Designing a minibinder against an AraC family transcriptional regulator

A lone tryptophan sits one residue from the end of the target, an AraC family transcriptional regulator from Pseudomonadota. Earlier in the chain runs a long helix that mixes leucines and valines with charged side chains. The binder is an 87-residue protein with four helices.

Target sequence: MNLRPFPLLLAGLLLVLGPNARAADAPAAETTATATTTTAAAAPTPTPTAGLDQRIQDVKAEVIQLNRDLLVLEEELLFPAGTQVALFVSMDVGKMFALDSLQVKLDDKLVASHLYTPKEVSALHRGGVQRVYLGNLRAGQHELVAFFTGQGPHDRDYKRGTTIKFDKGREPQYIELRIKDSMGKLQPEFDVKLWQ

Starting binder: SLVDQIEALLEEAFDLLAKREKILHAFGGSYEKLKKDPKAFREFMYLKSENKKRNDQIFDLLDEIDAALSGGPPSEAALARRARRAQ

Predicted structure:
Amino acid sequence: MNLRPFPLLLAGLLLVLGPNARAADAPAAETTATATTTTAAAAPTPTPTAGLDQRIQDVKAEVIQLNRDLLVLEEELLFPAGTQVALFVSMDVGKMFALDSLQVKLDDKLVASHLYTPKEVSALHRGGVQRVYLGNLRAGQHELVAFFTGQGPHDRDYKRGTTIKFDKGREPQYIELRIKDSMGKLQPEFDVKLWQ
Amino acid sequence: SLVDQIEALLEEAFDLLAKREKILHAFGGSYEKLKKDPKAFREFMYLKSENKKRNDQIFDLLDEIDAALSGGPPSEAALARRARRAQ
């Protein structure tokens, strides 16, 4: 049974103010909110809406994790080759960012080139994960180069790239190209995750 | 609430995923060996179907939350997904 792409859900990134209980697992993402109106009285008291917003963000993070794990397991069932490599795209950015294009090279070979429709962008905003390449790599060291273009608030154009060197083992390698906007930065950038 | 329902479905979905991983682990991580055991393979595929069911339900509830927060109707993608699932 072929894996169907999961319809992308979870429109919008709710900005998470401050770290939650999971903050220790990632490199320090500077979610420095530059709040210009803060009295120095205390940490913000959660409002009912703010508490619900946090729970929704936590749920979205878990949904992304579940779908990542499901995709990995499903790819191993359908394509159980030790040389396999699969590339996925996800977004964890504010709703005002619109992804326009993606290009990916593996070892200087173009393996993915995609122009996004509004429906695809909406689905990515909802926490969906899109497979953009399925192929094979020999064991050894490889280089991934990725670029995206998009538009943010106030019609600001973004063009960002990343270069990652990684070692391919004898197991399938899954690479998530996450486009992420660190809290308080308002600048989408690649956050690349490697999975096995 | 909708969030409570999603949290419960997530717990169930991760439990189902863990059961599938445990079955595969019993065969040394080899789908080739797993496929040759009809009983284990049928259980693995049953659990896969149950995982998909929970995942679809989670996305439906997330669409409801998104619609409630935006005040708008369900998106075309959500409606299309619901239509495909009904078939």
């Amino acid at each position: 049974m072929n894996l169907r792409p999961f319809p992308l859900l979870l429109a919008g990134l709710l900005l998470v103010l401050g770290p939650n209980a999971r903050a220790a697992d990632a490199p320090a993402a500077e979610t420095t909110a530059t709040a210009t109106t803060t009295t120095a009285a205390a940490a913000p008291t959660p409002t009912p809406t703010a508490g619900l917003d946090q729970r929704i963000q936590d749920v979205k993070a878990e949904v992304i994790q579940l779908n990542r794990d499901l995709l990995v397991l499903e790819e191993e069932l359908l394509f159980p080759a030790g040389t396999q490599v699969a590339l996925f795209v996800s977004m964890d950015v504010g709703k005002m960012f619109a992804l326009d294009s993606l290009q990916v090279k593996l070892d200087d070979k173009l393996v993915a080139s995609h122009l996004y429709t509004p429906k695809e962008v909406s689905a990515l905003h909802r926490g969906g994960v899109q497979r953009v390449y399925l192929g094979n790599l020999r064991a050894g060291q490889h280089e991934l180069v990725a670029f995206f273009t998009g538009q943010g608030p106030h019609d600001r154009d973004y063009k960002r790239g990343t270069t990652i060197k990684f070692d391919k083992g004898r197991e399938p390698q899954y690479i998530e190209l996450r486009i992420k906007d660190s809290m308080g930065k308002l600048q989408p950038e690649f956050d690349v995750k490697l999975w096995q | 609430s909708l969030v409570d329902q999603i949290e419960a479905l997530l717990e169930e979905a991760f439990d189902l995923l863990a059961k599938r991983e445990k079955i595969l682990h019993a065969f040394g991580g080899s789908y080739e060996k797993l496929k040759k055991d009809p009983k284990a393979f049928r259980e693995f595929m049953y659990l896969k179907s149950e995982n998909k069911k929970r995942n679809d339900q989670i996305f439906d509830l997330l669409d409801e939350i998104d619609a409630a927060l935006s005040g708008g109707p369900p998106s075309e993608a959500a409606l299309a997904r619901r239509a495909r699932r009904a078939q």

Every complex described here is a model, and every binding outcome is a prediction drawn from it, not a measurement.

At the start, the binder's first and third helices lie along the target's long helix. The binder's Leu10, Phe14 and Phe59 cover a greasy stripe that includes the target's Val59, Val63 and Leu66, while its Asp4 and Glu7 pair with the target's Arg55. Each mutant is compared with the template, the best design so far, and all mutations are in the binder.

What happens with Phe14 to Ser, Asn55 to Phe and Asp66 to Glu together? The mutant ranks lower and is set aside. In the template, Phe14 rests on the target's Gln65 and Leu66, Asn55 hydrogen-bonds to its Asn67, and Asp66 pairs with its Lys95. The mutant cannot be placed reliably on the target. Losing a ring or a hydrogen bond could be costly, but the three effects cannot be separated.

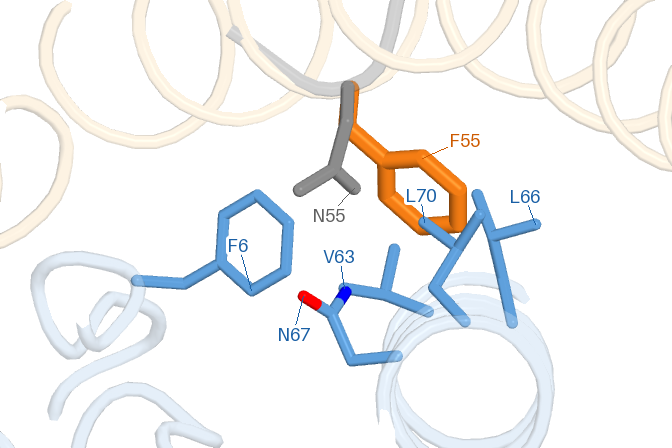
Asn55 to Phe near the target's Val63, Leu66, Asn67 and Leu70, with the old side chain gray, the new one orange and target residues blue. These views use one predicted model apiece and draw its polar contacts as dashes; the text follows the consensus of the predictions, so the two can differ.

How does Gly28 to Leu fare? It is predicted to impair binding, so the template stays. This loop glycine has no lasting contact with the target, and the mutant's placement is uncertain, leaving the contacts unable to explain the result.

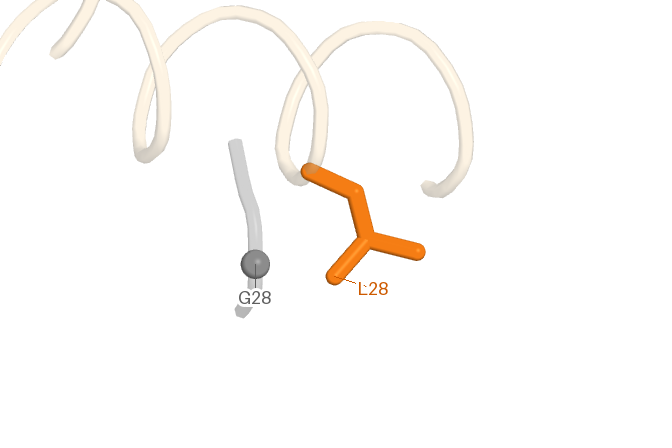
Gly28 to Leu, with no target residue near enough to show.

What about Asn55 to Tyr alone? This mutant ranks lower too and is dropped. The asparagine, on the third helix, hydrogen-bonds to the target's Asn67 and leans on its Leu70; with tyrosine, no dependable binding arrangement emerges. A bulky ring probably cannot stand in for a compact amide here.

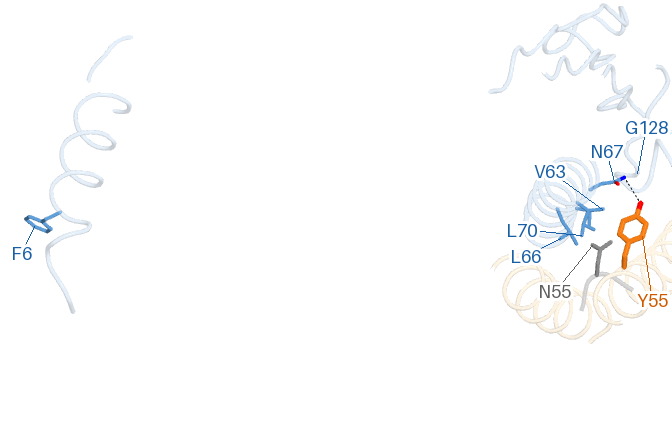
Asn55 to Tyr beside the target's Val63, Leu66, Asn67 and Leu70.

What comes of His25 to Leu with Lys48 to Gly? The pair is predicted to improve binding and becomes the template. His25, late in the first helix, made no consistent contact, whereas leucine nestles against the target's Phe88, Val129, Glu176 and Trp195. Gly48 gives up the lysine's salt bridge to the target's Glu74. The binder shifts, bringing its Leu10 and Glu11 against the target's Lys119 and trading Asp63 for Glu11 as the partner of the target's Arg126. Burying leucine in a largely hydrophobic patch is a plausible source of the gain, though the mutations arrive together.

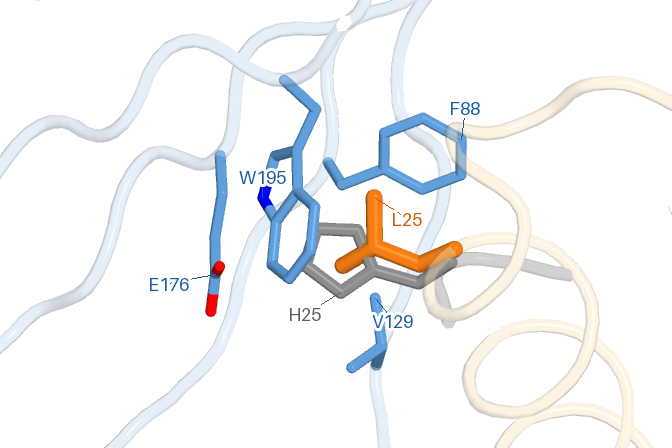
His25 to Leu among the target's Phe88, Val129, Glu176 and Trp195.

Where do Arg20 to Tyr and Leu25 to Ala leave the design? They rank it lower, and neither is kept. Tyr20 still touches the target's Leu73 but lacks the charge that paired arginine with its Glu74. Ala25 loses the patch around the target's Trp195, presumably because a methyl group is too short. The binder also moves, and its Leu10 and Glu11 leave the target's Lys119.

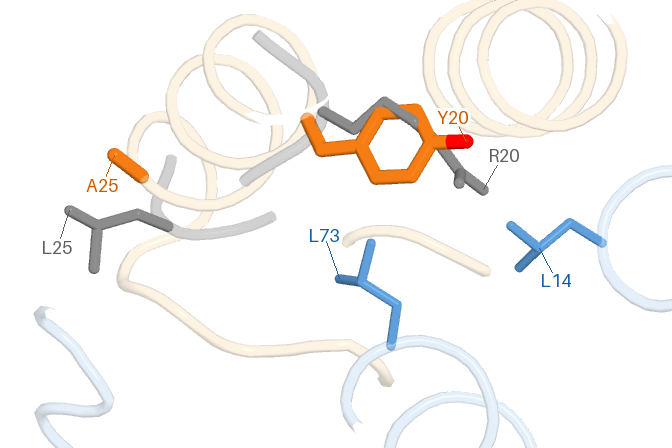
Arg20 to Tyr and Leu25 to Ala, with the target's Leu14 and Leu73.

And if Leu25 to Ala is paired with Asn55 to Lys? Predicted binding is impaired, and the template holds. Alanine again leaves the hydrophobic patch empty. Lys55 only grazes the target's Asn67 and Leu70, without the asparagine's hydrogen bond, and the repositioned binder loses the contact between its Glu7 and the target's Val59. Either mutation could be responsible.

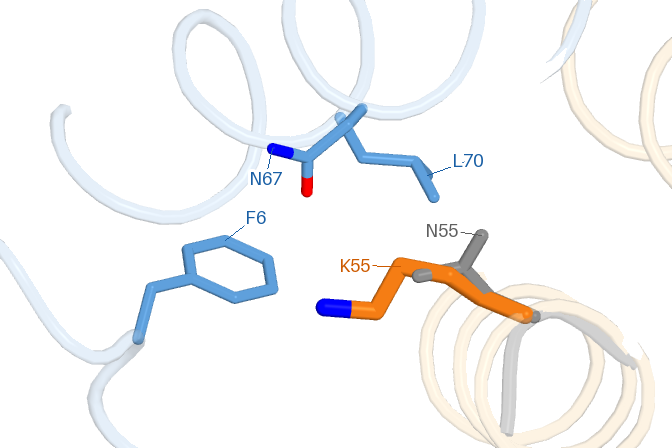
Asn55 to Lys near the target's Phe6, Asn67 and Leu70.

What is the effect of Leu25 to Gln with Ser30 to Asp? The mutant ranks below the template and is discarded. Gln25 does not hold the leucine's patch, and Asp30, in the following loop, loses the serine's contact with the target's Tyr174. The binder shifts as well. Glutamine is long enough to reach, which suggests that position 25 needs hydrophobic character as well as length.

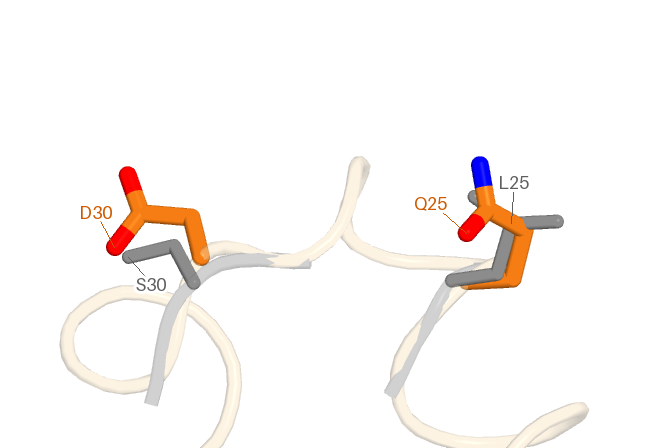
Leu25 to Gln and Ser30 to Asp, with no target residue in drawing range.

How do Asp15 to Gln and Ser30 to Leu compare? They rank far lower and are not carried forward. In the template, Asp15 on the first helix forms a salt bridge with the target's Arg126, and Ser30 touches its Tyr174. No trustworthy complex is found for the mutant. Neutral glutamine cannot make that bridge, and leucine may crowd the loop, but neither is tested alone.

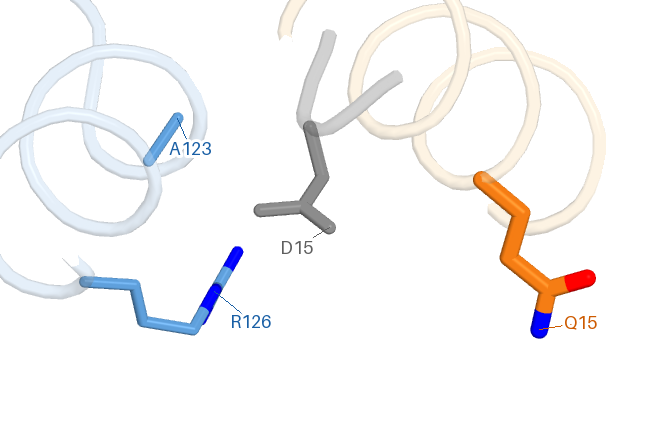
Asp15 to Gln beside the target's Ala123 and Arg126.

What follows from Glu7 to Gln, Glu21 to Pro and Leu25 to Asp? They are predicted to impair binding severely, leaving the template unchanged and the mutant's position unresolved. Glu7 and Glu21 had formed salt bridges with the target's Arg55 and Arg131, respectively. Besides removing those charges, the mutant puts proline inside a helix and an acid where leucine met the target's Phe88 and Trp195. Any of these could contribute.

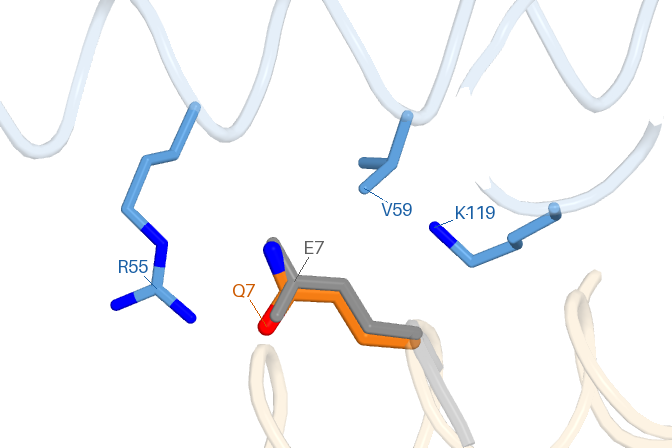
Glu7 to Gln near the target's Arg55, Val59 and Lys119.

What do Asp66 to Trp and Arg84 to Leu do? Together they rank lower, so both are dropped. Asp66, on the third helix, pairs with the target's Lys60 in this template, while tryptophan finds no stable partner. Position 84, on the fourth helix, makes no regular contact in either form. The lost salt bridge may matter, as may a shift that draws the binder's Leu10 off the target's Lys119.

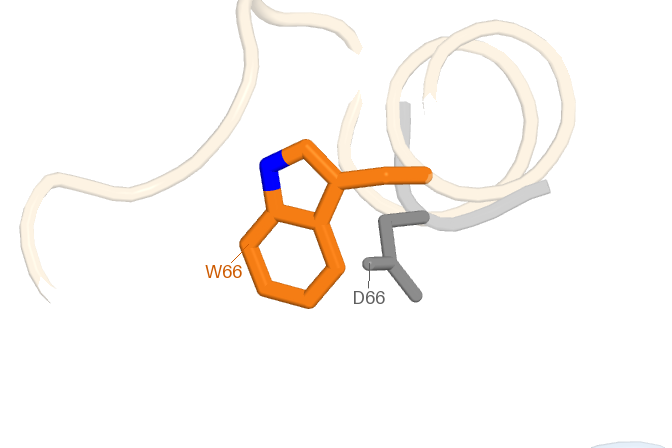
Asp66 to Trp, with no target residue close enough to appear.

Does Glu11 to Asp make a difference? It ranks about level with the template, which is retained. Glutamate lies against the target's Lys119 and pairs with its Arg126, and the shorter aspartate keeps neither contact. These interactions seem dispensable, perhaps because the binder's Asp15 also pairs with that arginine.

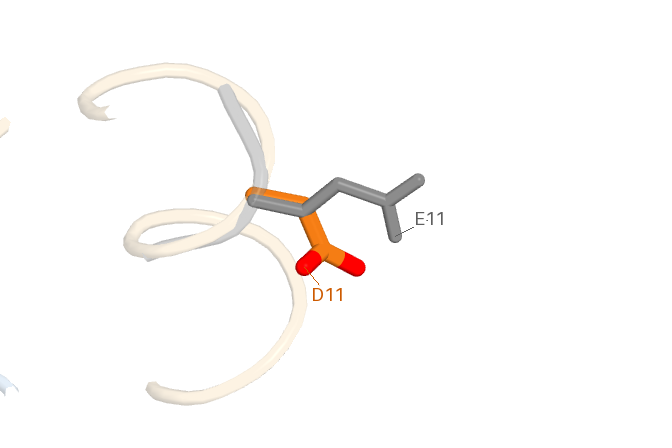
Glu11 to Asp, shown without any nearby target residue.

What of Glu7 to Asp, Glu11 to Asn and Phe14 to Gly? This mutant ranks far lower and is rejected, with no convincing fit to the target. In the template, Glu7 reaches the target's Arg55 and Val59, Glu11 its Lys119 and Arg126, and Phe14 its Leu66, Lys119 and Glu120. Since losing Glu11's contacts was tolerated, suspicion falls more on the shortened acid at position 7 and on glycine, which removes a ring and tends to loosen helices.

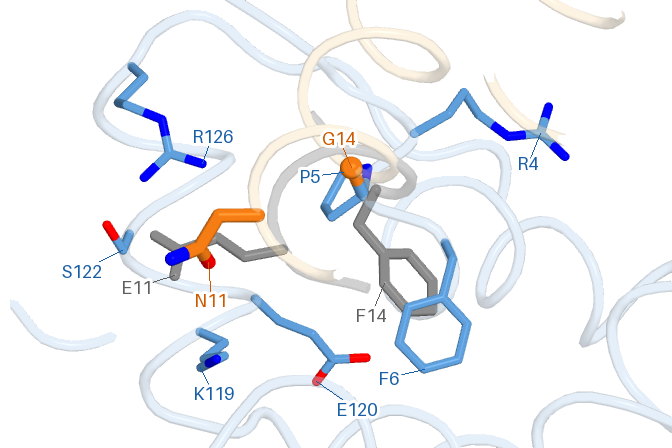
Phe14 to Gly and Glu11 to Asn, with target residues including Lys119, Glu120, Ser122 and Arg126.

How does the combination of Val3 to Ile, Gly28 to Leu and Phe59 to Tyr perform? It is predicted to improve binding and takes over as the template. Ile3 keeps valine's contacts with the target's Leu52 and Arg55 and adds its Ile56. Leu28 rests on the target's Trp195 and Gln196, where glycine only brushed Tyr174 and Trp195. Tyr59 stays on the target's Val63 and Asn67, adding a hydrogen bond to Asn67 and contact with Leu13. The binder shifts, and its Arg20 lets go of the target's Glu74.

No single mutation can take the credit. Gly28 to Leu ranked lower in the starting design, so it may need Leu25 to bring the loop near the target, or its companions may offset a cost.

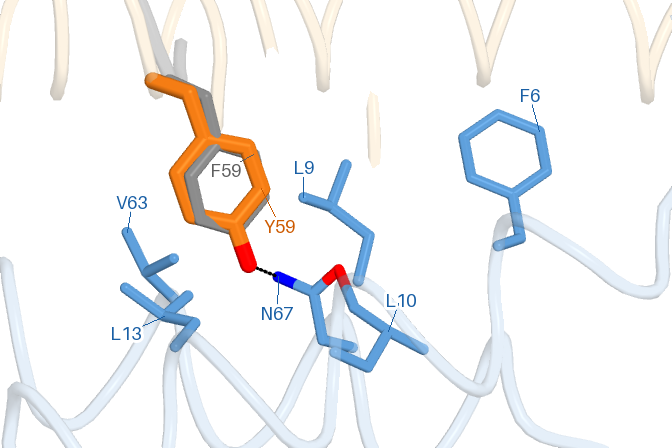
Phe59 to Tyr, with target residues including Leu13, Val63 and Asn67.

What does Arg20 to Leu bring? A large predicted impairment of binding, and the template stands. Arg20 has no persistent contact in this template, and the mutant has no reliable placement, so the contacts do not account for the drop. The arginine's earlier pairing with the target's Glu74 hints that its charge may still matter.

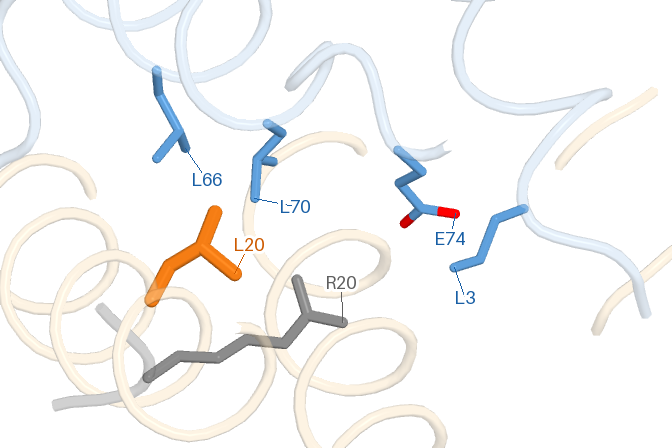
Arg20 to Leu near the target's Leu3, Leu66, Leu70 and Glu74.

What is the result of Ile3 to Ser, Phe14 to Tyr and Arg81 to Tyr? The mutant falls far down the ranking and is not adopted; where it would sit is unclear. Ile3 had covered the target's Leu52, Arg55 and Ile56, and Phe14 its Leu66, Lys119 and Glu120, while Arg81 had no steady partner. Serine removes hydrophobic surface and Tyr14 adds a hydroxyl at a packed position, either of which might be unfavorable.

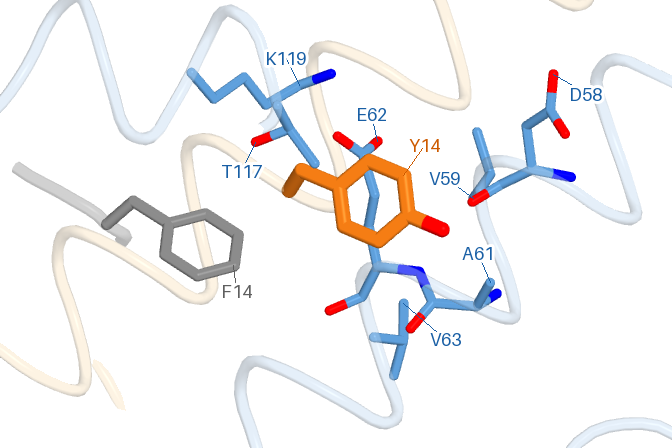
Phe14 to Tyr, with target residues including Val59, Glu62, Val63 and Lys119.

How does Glu21 to Asn turn out? It ranks higher and is the new template. The glutamate, on the first helix, lay against the target's Val129 and formed a salt bridge with its Arg131. Asparagine gives up the bridge, stays on Val129 and hydrogen-bonds to that residue's backbone. The binder's Asn51 also gains contact with the target's Leu70. A short, neutral amide apparently suits this loop better than a longer acid.

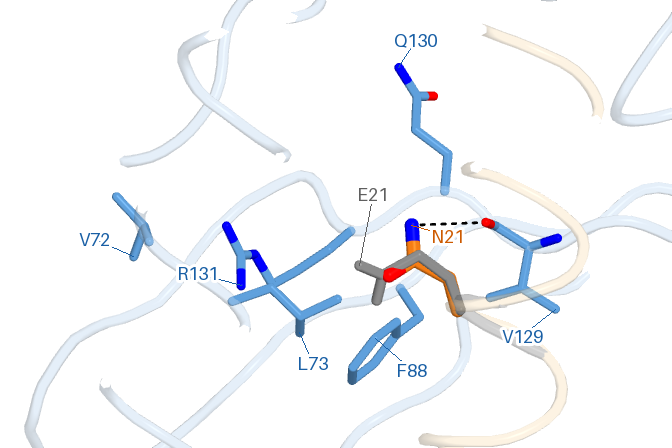
Glu21 to Asn, with target residues including Val129, Gln130 and Arg131.

What happens with Lys53 to Glu? It is predicted to impair binding sharply, so lysine stays. Lys53, on the third helix, has no regular target contact, and the mutant gives no credible complex. The contacts offer no explanation, though reversing a charge might disturb the binder's own fold.

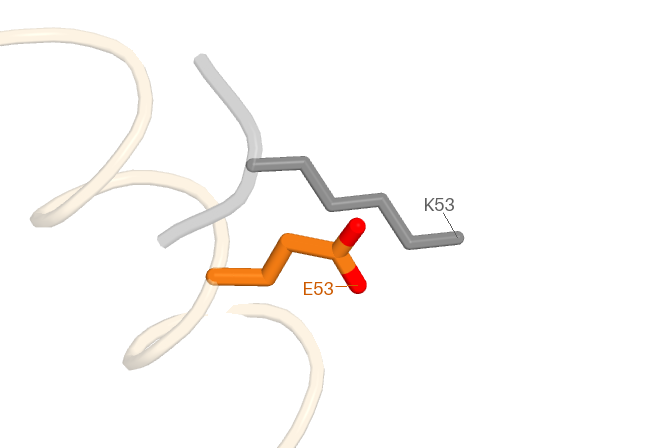
Lys53 to Glu, with no target residue close enough to draw.

The best design overall carries Val3 to Ile, Glu21 to Asn, His25 to Leu, Gly28 to Leu, Lys48 to Gly and Phe59 to Tyr. It ranks far above the start, and its interface is modelled with confidence. In that model, the binder's Arg20 again pairs with the target's Glu74, while Tyr59 keeps its packing on the target's Val63 and Asn67 without a steady hydrogen bond.

Final binder: SLIDQIEALLEEAFDLLAKRNKILLAFLGSYEKLKKDPKAFREFMYLGSENKKRNDQIYDLLDEIDAALSGGPPSEAALARRARRAQ

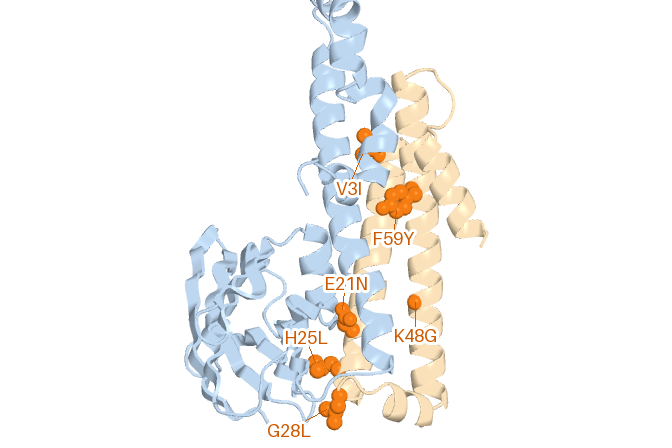
The whole final complex, with the target pale blue, the binder pale orange and side chains that differ from the start as orange spheres.

What, then, does this target want from a binder? The predictions favor hydrophobic cover along its long helix, supplied by the binder's Ile3, Leu10, Phe14, Tyr59 and Leu62, together with leucine at binder position 25 against the target's Phe88 and Trp195. Leu28 extends that patch, with support only in combination. Small amides suit binder positions 21 and 55, facing the target's Val129 backbone and Asn67. The favored designs also keep acids at positions 7 and 15 for the target's Arg55 and Arg126, and arginine at 20 near its Glu74, while position 11 accepts either acid.

The predictions argue against an aromatic ring at binder position 55, leucine at 20 and glutamate at 53. Less directly, since the mutations came in groups, they discourage small or polar side chains at 3, 14 and 25, and replacing Ser30.